User: Which surface does this nanobody cover on its target, a bacterial nucleotidyltransferase domain protein?

Target: MPINEEILKIKDIILNSVDCERIYLFGSYAYGTPTADSDYDFYVVLKDDFPEKPIIAMEMINRSLMNFNTRMPIDVLANYKNRFEYRSSQPTIERKINKEGILLYG

Starting nanobody: QVQLVESGGGLVQAGGSLRLSCAASGYTSSIYAVGWFRQAPGKEREGVAAMYYKYELTLYADSVKGRFTISRDKGKNTVYLQMDSLKPEDTATYYCAAQSRLSRGLFWEQWGQGTQVTVSS

Computed backbone of the complex, before any changes:
Amino acid sequence: MPINEEILKIKDIILNSVDCERIYLFGSYAYGTPTADSDYDFYVVLKDDFPEKPIIAMEMINRSLMNFNTRMPIDVLANYKNRFEYRSSQPTIERKINKEGILLYG
Amino acid sequence: QVQLVESGGGLVQAGGSLRLSCAASGYTSSIYAVGWFRQAPGKEREGVAAMYYKYELTLYADSVKGRFTISRDKGKNTVYLQMDSLKPEDTATYYCAAQSRLSRGLFWEQWGQGTQVTVSS
């Protein structure tokens, strides 16, 4: 799946916003079926010692993306590494992301 | 706030089938995902199946793949778990749980009270 320049710019903005272990691209842009209504979907694996709750991390990232001009909606999920790994052991979206997402950072 | 109520549990012979229902009420437009979990006495609760609404994604535990099917009736705010080819090992209390769009999928934050499934040999 081609990683376009917008996706890479968003990844860099995320890296500058929060201290994280990994950034995944998931959803249609990762799995090869984007449509005109598709989002860019990112999952951020935060360090376990990240000092804020994951909801706050997502707010920090969204604030940093506020002025980024793109026609595509950007959806960002985040969780601590230990929670991501636990959920990856269960039938969850994290398992799908861990197995089939595109690792952009980490 | 969302409320979840399970139904459809019961006693069934091995090889049989049951369909569980998870009826959602309250602020149901906020639901991001519904999952089915189970817990047998003396064991940890485990995920069985999940449906993520935005992605139309369904996922299954390896132990139930090919035997269980999660589905949704959008008009009734109800998620189903069709359980076929049941085994004694499937005996457990089954719970449905929901993730909210407001929490961005961080937790399974709303839980039903559970429904018992017993599979006799």

Advisor: It covers a patch of strands and nearby helices. CDR2 lies against the target's Pro91 to Lys96 stretch, Phe26 and an acidic cluster of Asp39, Asp41 and Asp75. CDR3 reaches the target's Pro54, Ile55, Met58, Asp75 and Arg87. Numbering is sequential along each chain, not by an antibody scheme. All structures here are computed, and every outcome comes from comparing modelled interfaces, not from measurement.

User: What does p.Leu59Met do in CDR2?

Advisor: The mutant is predicted to bind better and becomes the incumbent, the design to beat. Leucine rests on the target's Pro91 and Thr92. Methionine keeps both and extends to Arg95 and Lys96, probably because its longer, flexible chain can lie along their hydrocarbon stems.

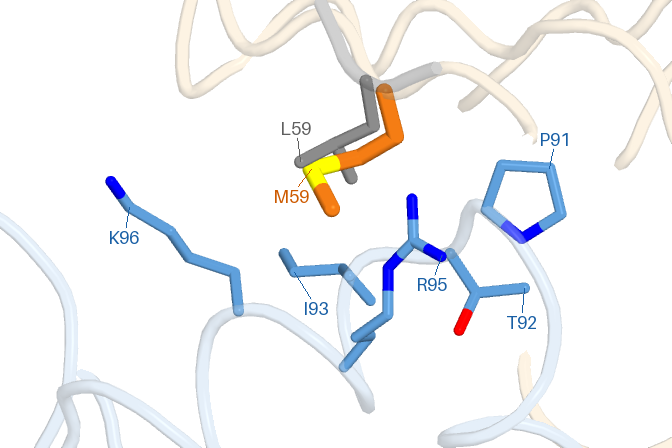
The p.Leu59Met change beside target Pro91 to Ile93, Arg95 and Lys96, with the old side chain gray, the new orange and target residues blue. In every panel, a dashed line is a polar contact in that particular model; the text goes by what most predictions agree on, which may be fewer bonds.

User: And p.Gly105Arg in CDR3?

Advisor: Predicted affinity falls sharply. Glycine's backbone hydrogen-bonds to the target's Arg87, whereas the mutant cannot be placed reliably. A large, positive side chain may crowd the loop or repel that arginine.

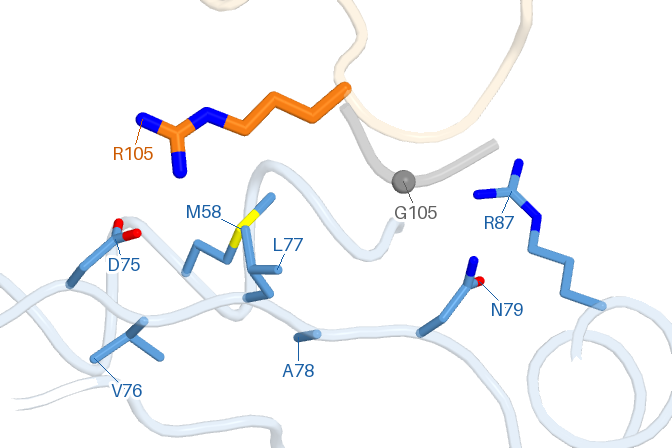
The p.Gly105Arg change overlaid on the earlier pose, near target Met58, Asp75 to Asn79 and Arg87.

User: What about p.Leu102Asp + p.Phe107Tyr, also in CDR3?

Advisor: The modelled interface improves, and both changes are carried forward. Before and after, position 102 only grazes the target's Ile55 and position 107 its Arg87. The contacts don't explain the gain, and neither change can be credited alone.

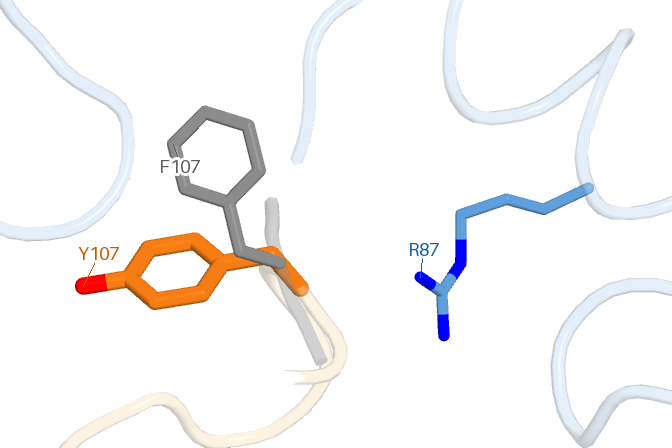
The p.Phe107Tyr change beside target Arg87.

User: How does p.Leu57Thr fare in CDR2?

Advisor: It is much less likely to bind, by the model, which finds no dependable arrangement for it. Leucine sits against the target's Ile93 and Lys96, and the shorter, more polar threonine probably cannot supply that hydrophobic cover.

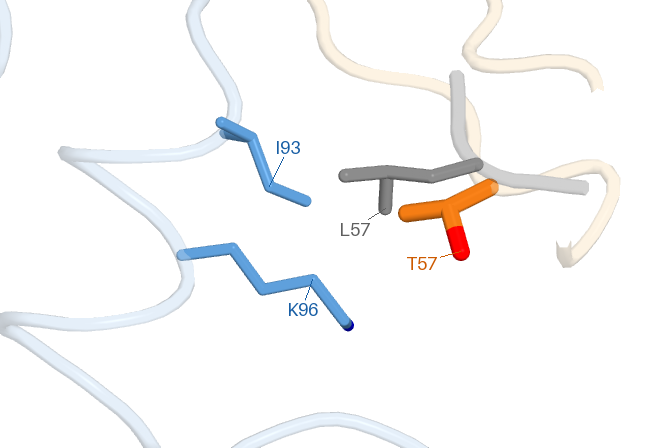
The p.Leu57Thr change beside target Ile93 and Lys96.

User: What happens with p.Gly105Tyr?

Advisor: This mutant is a poorer predicted binder. Tyrosine brushes the target's Ile55 but lacks glycine's backbone bond to Arg87, and binder Arg104 loses its salt bridge to target Asp75. Since neutral tyrosine and charged arginine both do badly, bulk or the loss of glycine's flexibility seems the shared problem.

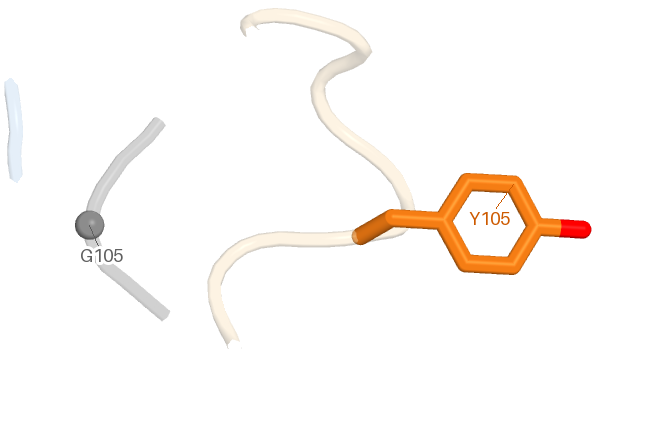
The p.Gly105Tyr change, with the old binder overlaid on the new pose.

User: And the reversion p.Met59Leu?

Advisor: It is predicted to bind worse. Leucine retains the target's Pro91 and Thr92 but gives up Arg95 and Lys96, supporting the idea that reach matters here.

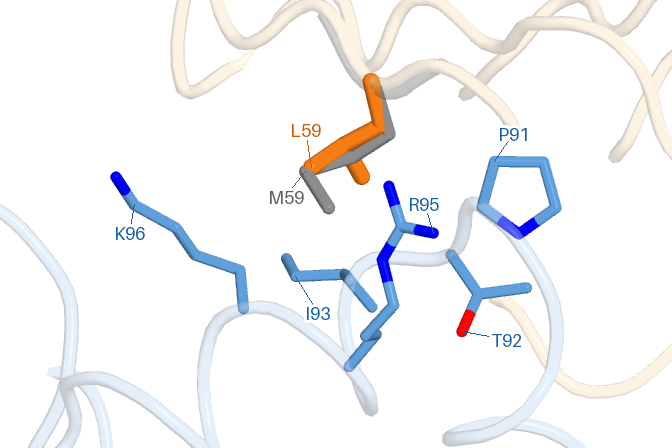
The p.Met59Leu change beside target Pro91 to Ile93, Arg95 and Lys96.

User: What does p.Tyr52Ile do in CDR2?

Advisor: The modelled interface deteriorates severely, leaving no trustworthy placement. Tyrosine lies on the target's Thr92 and Ile93 and hydrogen-bonds to the Ile93 backbone. Isoleucine has neither ring nor hydroxyl, so hydrophobicity alone appears insufficient.

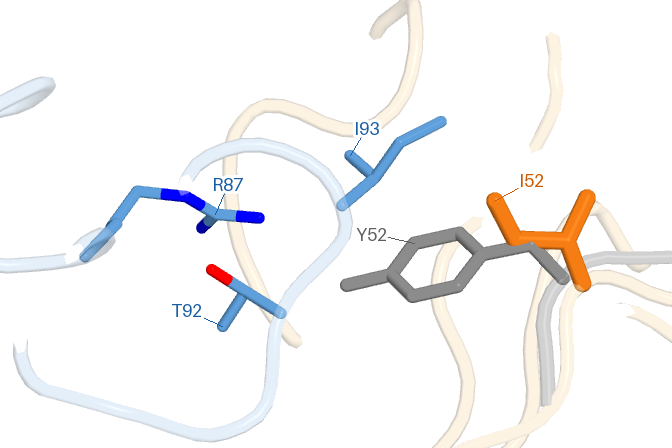
The p.Tyr52Ile change overlaid on the earlier pose, near target Arg87, Thr92 and Ile93.

User: How about p.Met59Tyr?

Advisor: Predicted affinity falls steeply, and the model cannot settle on a complex. A broad, rigid ring probably fits poorly where methionine bends along the target's Pro91, Thr92, Arg95 and Lys96.

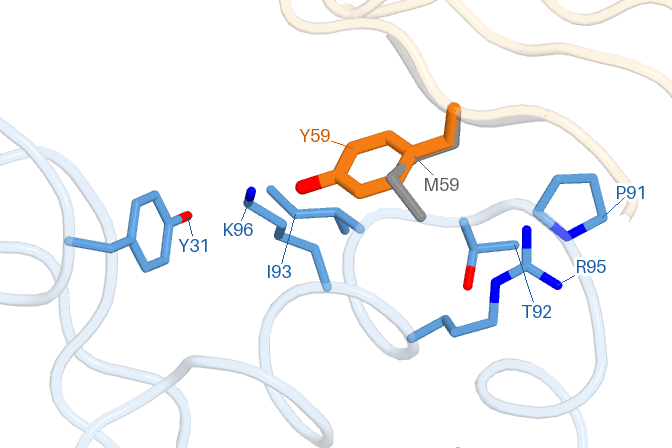
The p.Met59Tyr change overlaid on the earlier pose, near target Tyr31, Pro91 to Ile93, Arg95 and Lys96.

User: And p.Val34Thr + p.Met59Leu, spanning CDR1 and CDR2?

Advisor: The pair is less likely to bind, by the model. Neither residue at 34 makes lasting contact with the target, while leucine again loses the target's Arg95 and Lys96. The reversion is unfavorable by itself, so it could account for the result.

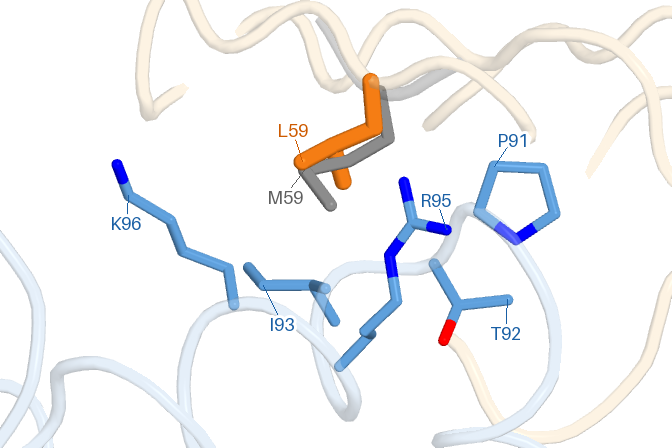
The p.Met59Leu change beside target Pro91 to Ile93, Arg95 and Lys96.

User: What about p.Met59Gln?

Advisor: Predicted affinity is about the same, so methionine stays. Glutamine keeps the target's Pro91 and Thr92 and trades packing against Arg95 and Lys96 for a hydrogen bond to Arg95. Both side chains are long and flexible, which suggests that reaching Arg95 matters more than being nonpolar.

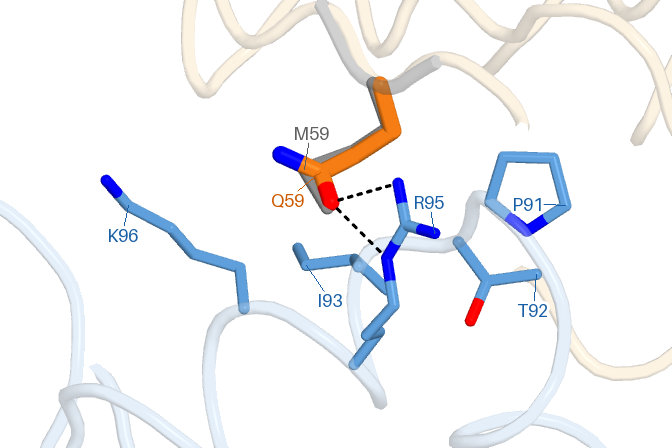
The p.Met59Gln change beside target Pro91 to Ile93, Arg95 and Lys96.

User: How does p.Arg104Asn + p.Leu106Met fare in CDR3?

Advisor: It is a comparable predicted binder and is not kept. Position 104 loses its salt bridge to target Asp75 and only skims Lys53. Position 106 leaves the target's Pro54, Ile55 and Met58 and bonds to Arg87 through its backbone. Binder Tyr60 and Gly105 lose their backbone bonds to target Arg95 and Arg87, respectively.

In apparent compensation, binder Arg101 takes over target Asp75 and lies on Leu77, while binder Gln99 hydrogen-bonds to target Arg87.

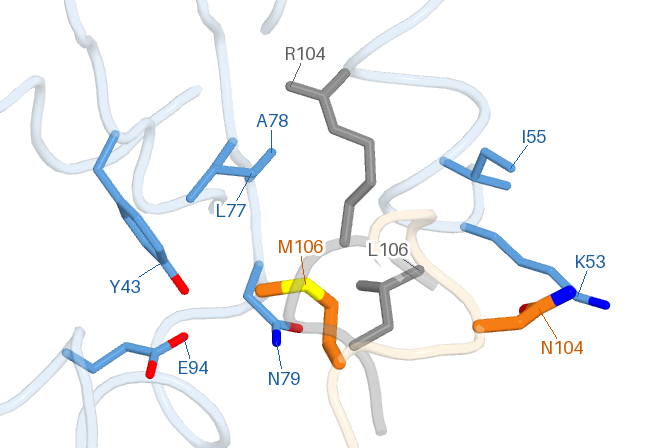
The p.Arg104Asn + p.Leu106Met changes near target Tyr43, Lys53, Ile55, Leu77 to Asn79 and Glu94.

User: And p.Tyr55Arg + p.Leu57Val in CDR2?

Advisor: This mutant is predicted to bind far worse, with no credible docked structure. Binder Tyr55 covers the target's Phe26 and Ile93 and hydrogen-bonds to Asp75, while binder Leu57 covers target Ile93 and Lys96. Arginine might suit the nearby acids, but it removes the ring, and valine shortens the neighboring hydrophobic side chain. Either could be responsible.

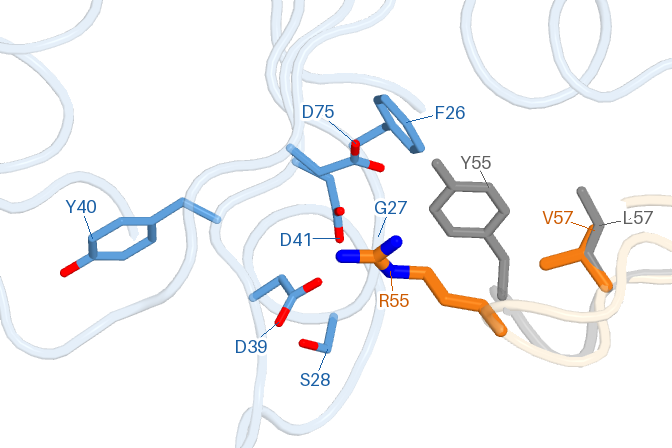
The p.Tyr55Arg + p.Leu57Val changes overlaid on the earlier pose, near target Phe26 to Ser28, Asp39 to Asp41 and Asp75.

User: What does p.Gln99Glu do in CDR3?

Advisor: Predicted affinity rises greatly, making this the incumbent. Glutamine has no persistent target contact, whereas glutamate, similar in size but negative, forms a salt bridge with the target's Arg87.

The surrounding contacts shift too. Binder Arg101 replaces Arg104 at target Asp75 and bonds to the target's Val76 backbone. Binder Tyr55 gains target Leu77, and binder Leu106 leaves target Pro54 and Met58, now resting on Arg83 and Tyr86. The new charge pair plausibly anchors this arrangement.

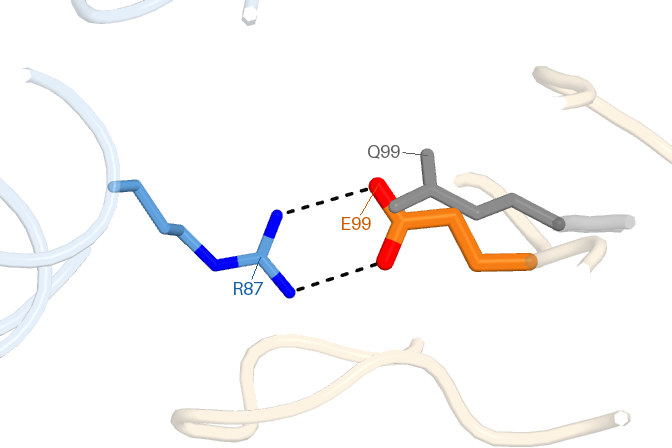
The p.Gln99Glu change beside target Arg87.

User: How about p.Ser100Glu + p.Leu106Ile in the same loop?

Advisor: The modelled interface deteriorates. Position 100 stays off the target, and isoleucine loses leucine's hold on the target's Arg83 and Tyr86. Binder Arg101 loses its bond to target Val76, and binder Arg104 its bonds to target Ala78 and Asn79, although binder Tyr107 gains packing on target Arg87. Isoleucine's branch beside the backbone may distort the loop, but the pair doesn't isolate that.

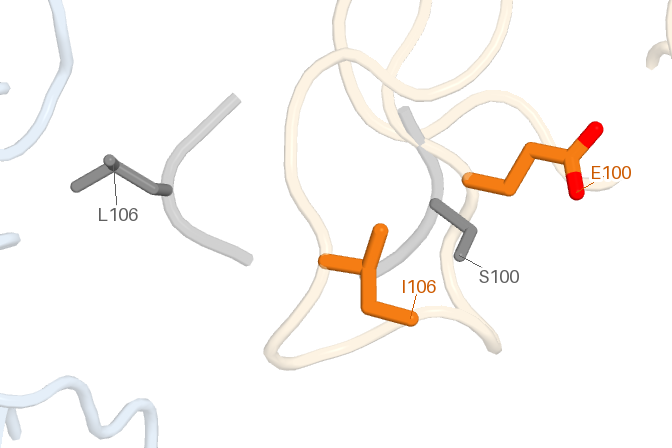
The p.Ser100Glu + p.Leu106Ile changes, with the old binder overlaid on the new pose.

User: And p.Leu106Ile + p.Glu109Asp?

Advisor: This is also a poorer predicted binder. Neither acid at 109 engages the target, and isoleucine swaps the target's Arg83 and Tyr86 for a glancing touch on Arg87. Binder Arg101 releases target Asp75 and Val76, and binder Asp102 comes off target Ile55. Isoleucine is common to both mutants and so the likelier cause, though it is not tested alone.

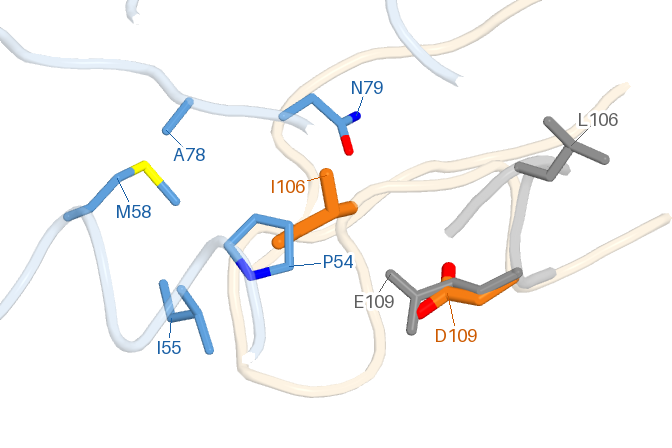
The p.Leu106Ile + p.Glu109Asp changes, with the old binder overlaid on the new pose, near target Pro54, Ile55, Met58, Ala78 and Asn79.

User: What happens with p.Glu56Asp in CDR2?

Advisor: The modelled interface is essentially unchanged, and the incumbent stands. Neither side chain holds on to the target, so shortening it while keeping the charge seems to matter little.

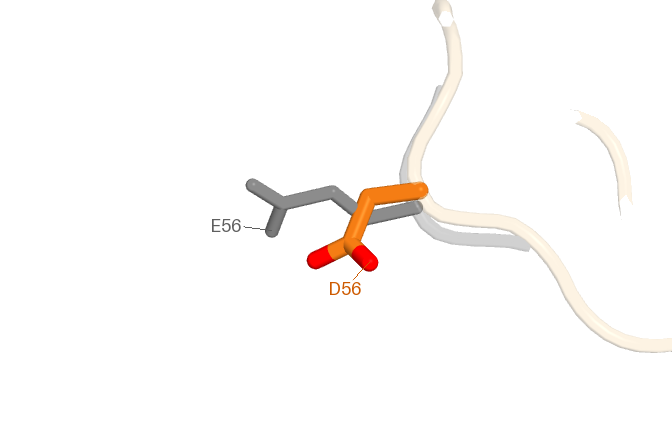
The p.Glu56Asp change, with no target residue near enough to draw.

User: And p.Leu106Met alone?

Advisor: It is about as likely to bind, by the model, so leucine remains. Methionine lies on the target's Arg83 and Tyr86 just as leucine does. Both are hydrophobic and, unlike isoleucine, unbranched next to the backbone, which may be why both fit.

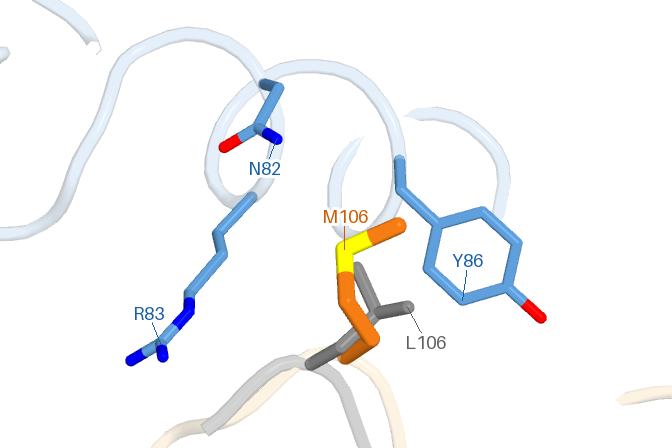
The p.Leu106Met change beside target Asn82, Arg83 and Tyr86.

User: What about p.Tyr32Phe + p.Ser100Glu, in CDR1 and CDR3?

Advisor: Predicted affinity holds roughly level, and neither change is adopted. Tyrosine grazes the target's Leu77 and Ile93, phenylalanine only Leu77, and position 100 remains out of contact. Binder Asp102 leaves target Ile55, and binder Arg104 loses its bonds to target Ala78 and Asn79, so those contacts look dispensable. Glutamate at 100 being tolerated here adds to the suspicion of isoleucine at 106.

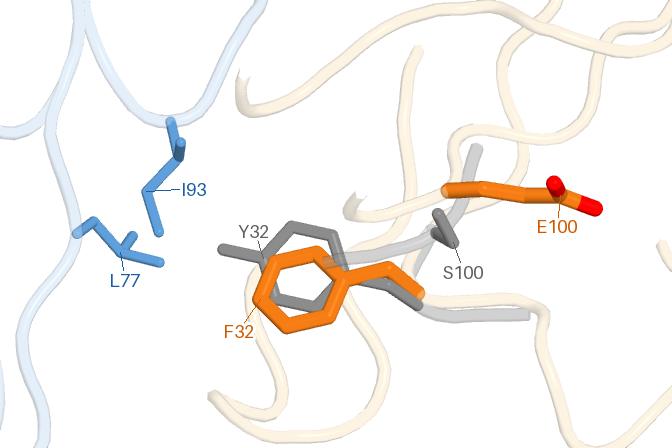
The p.Tyr32Phe + p.Ser100Glu changes near target Leu77 and Ile93.

User: Which design comes out best overall?

Advisor: The one carrying p.Leu59Met + p.Gln99Glu + p.Leu102Asp + p.Phe107Tyr. It is predicted to bind far better than the starting nanobody, and its interface is modelled with confidence.

Final nanobody: QVQLVESGGGLVQAGGSLRLSCAASGYTSSIYAVGWFRQAPGKEREGVAAMYYKYELTMYADSVKGRFTISRDKGKNTVYLQMDSLKPEDTATYYCAAESRDSRGLYWEQWGQGTQVTVSS

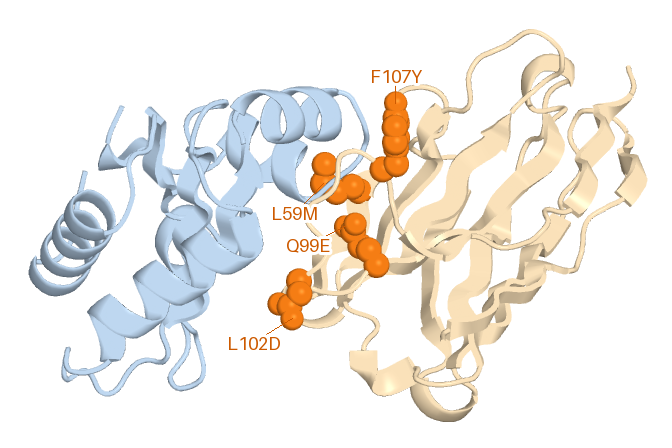
The whole final complex, with the target pale blue, the binder pale orange and side chains that differ from the start as orange spheres.

User: So what does this target want from a binder?

Advisor: The predictions favor a CDR2 that covers the target's Ile93 and its neighbors, using tyrosine at 52, leucine at 57 and a long, flexible methionine or glutamine at 59. Binder Tyr55 appears to belong to this core, though it is never changed alone.

They also favor complementary charges, above all glutamate at 99 facing target Arg87. Binder Lys54 and Arg101 meet the target's acidic cluster, though neither is varied. CDR3 does best with glycine at 105 and with leucine or methionine at 106, against target Arg83 and Tyr86. Aspartate at 102 and tyrosine at 107 are supported only as a pair.

The predictions argue against losing the tyrosine at 52, shortening 57, placing leucine or tyrosine at 59, adding bulk at 105 and, less certainly, isoleucine at 106.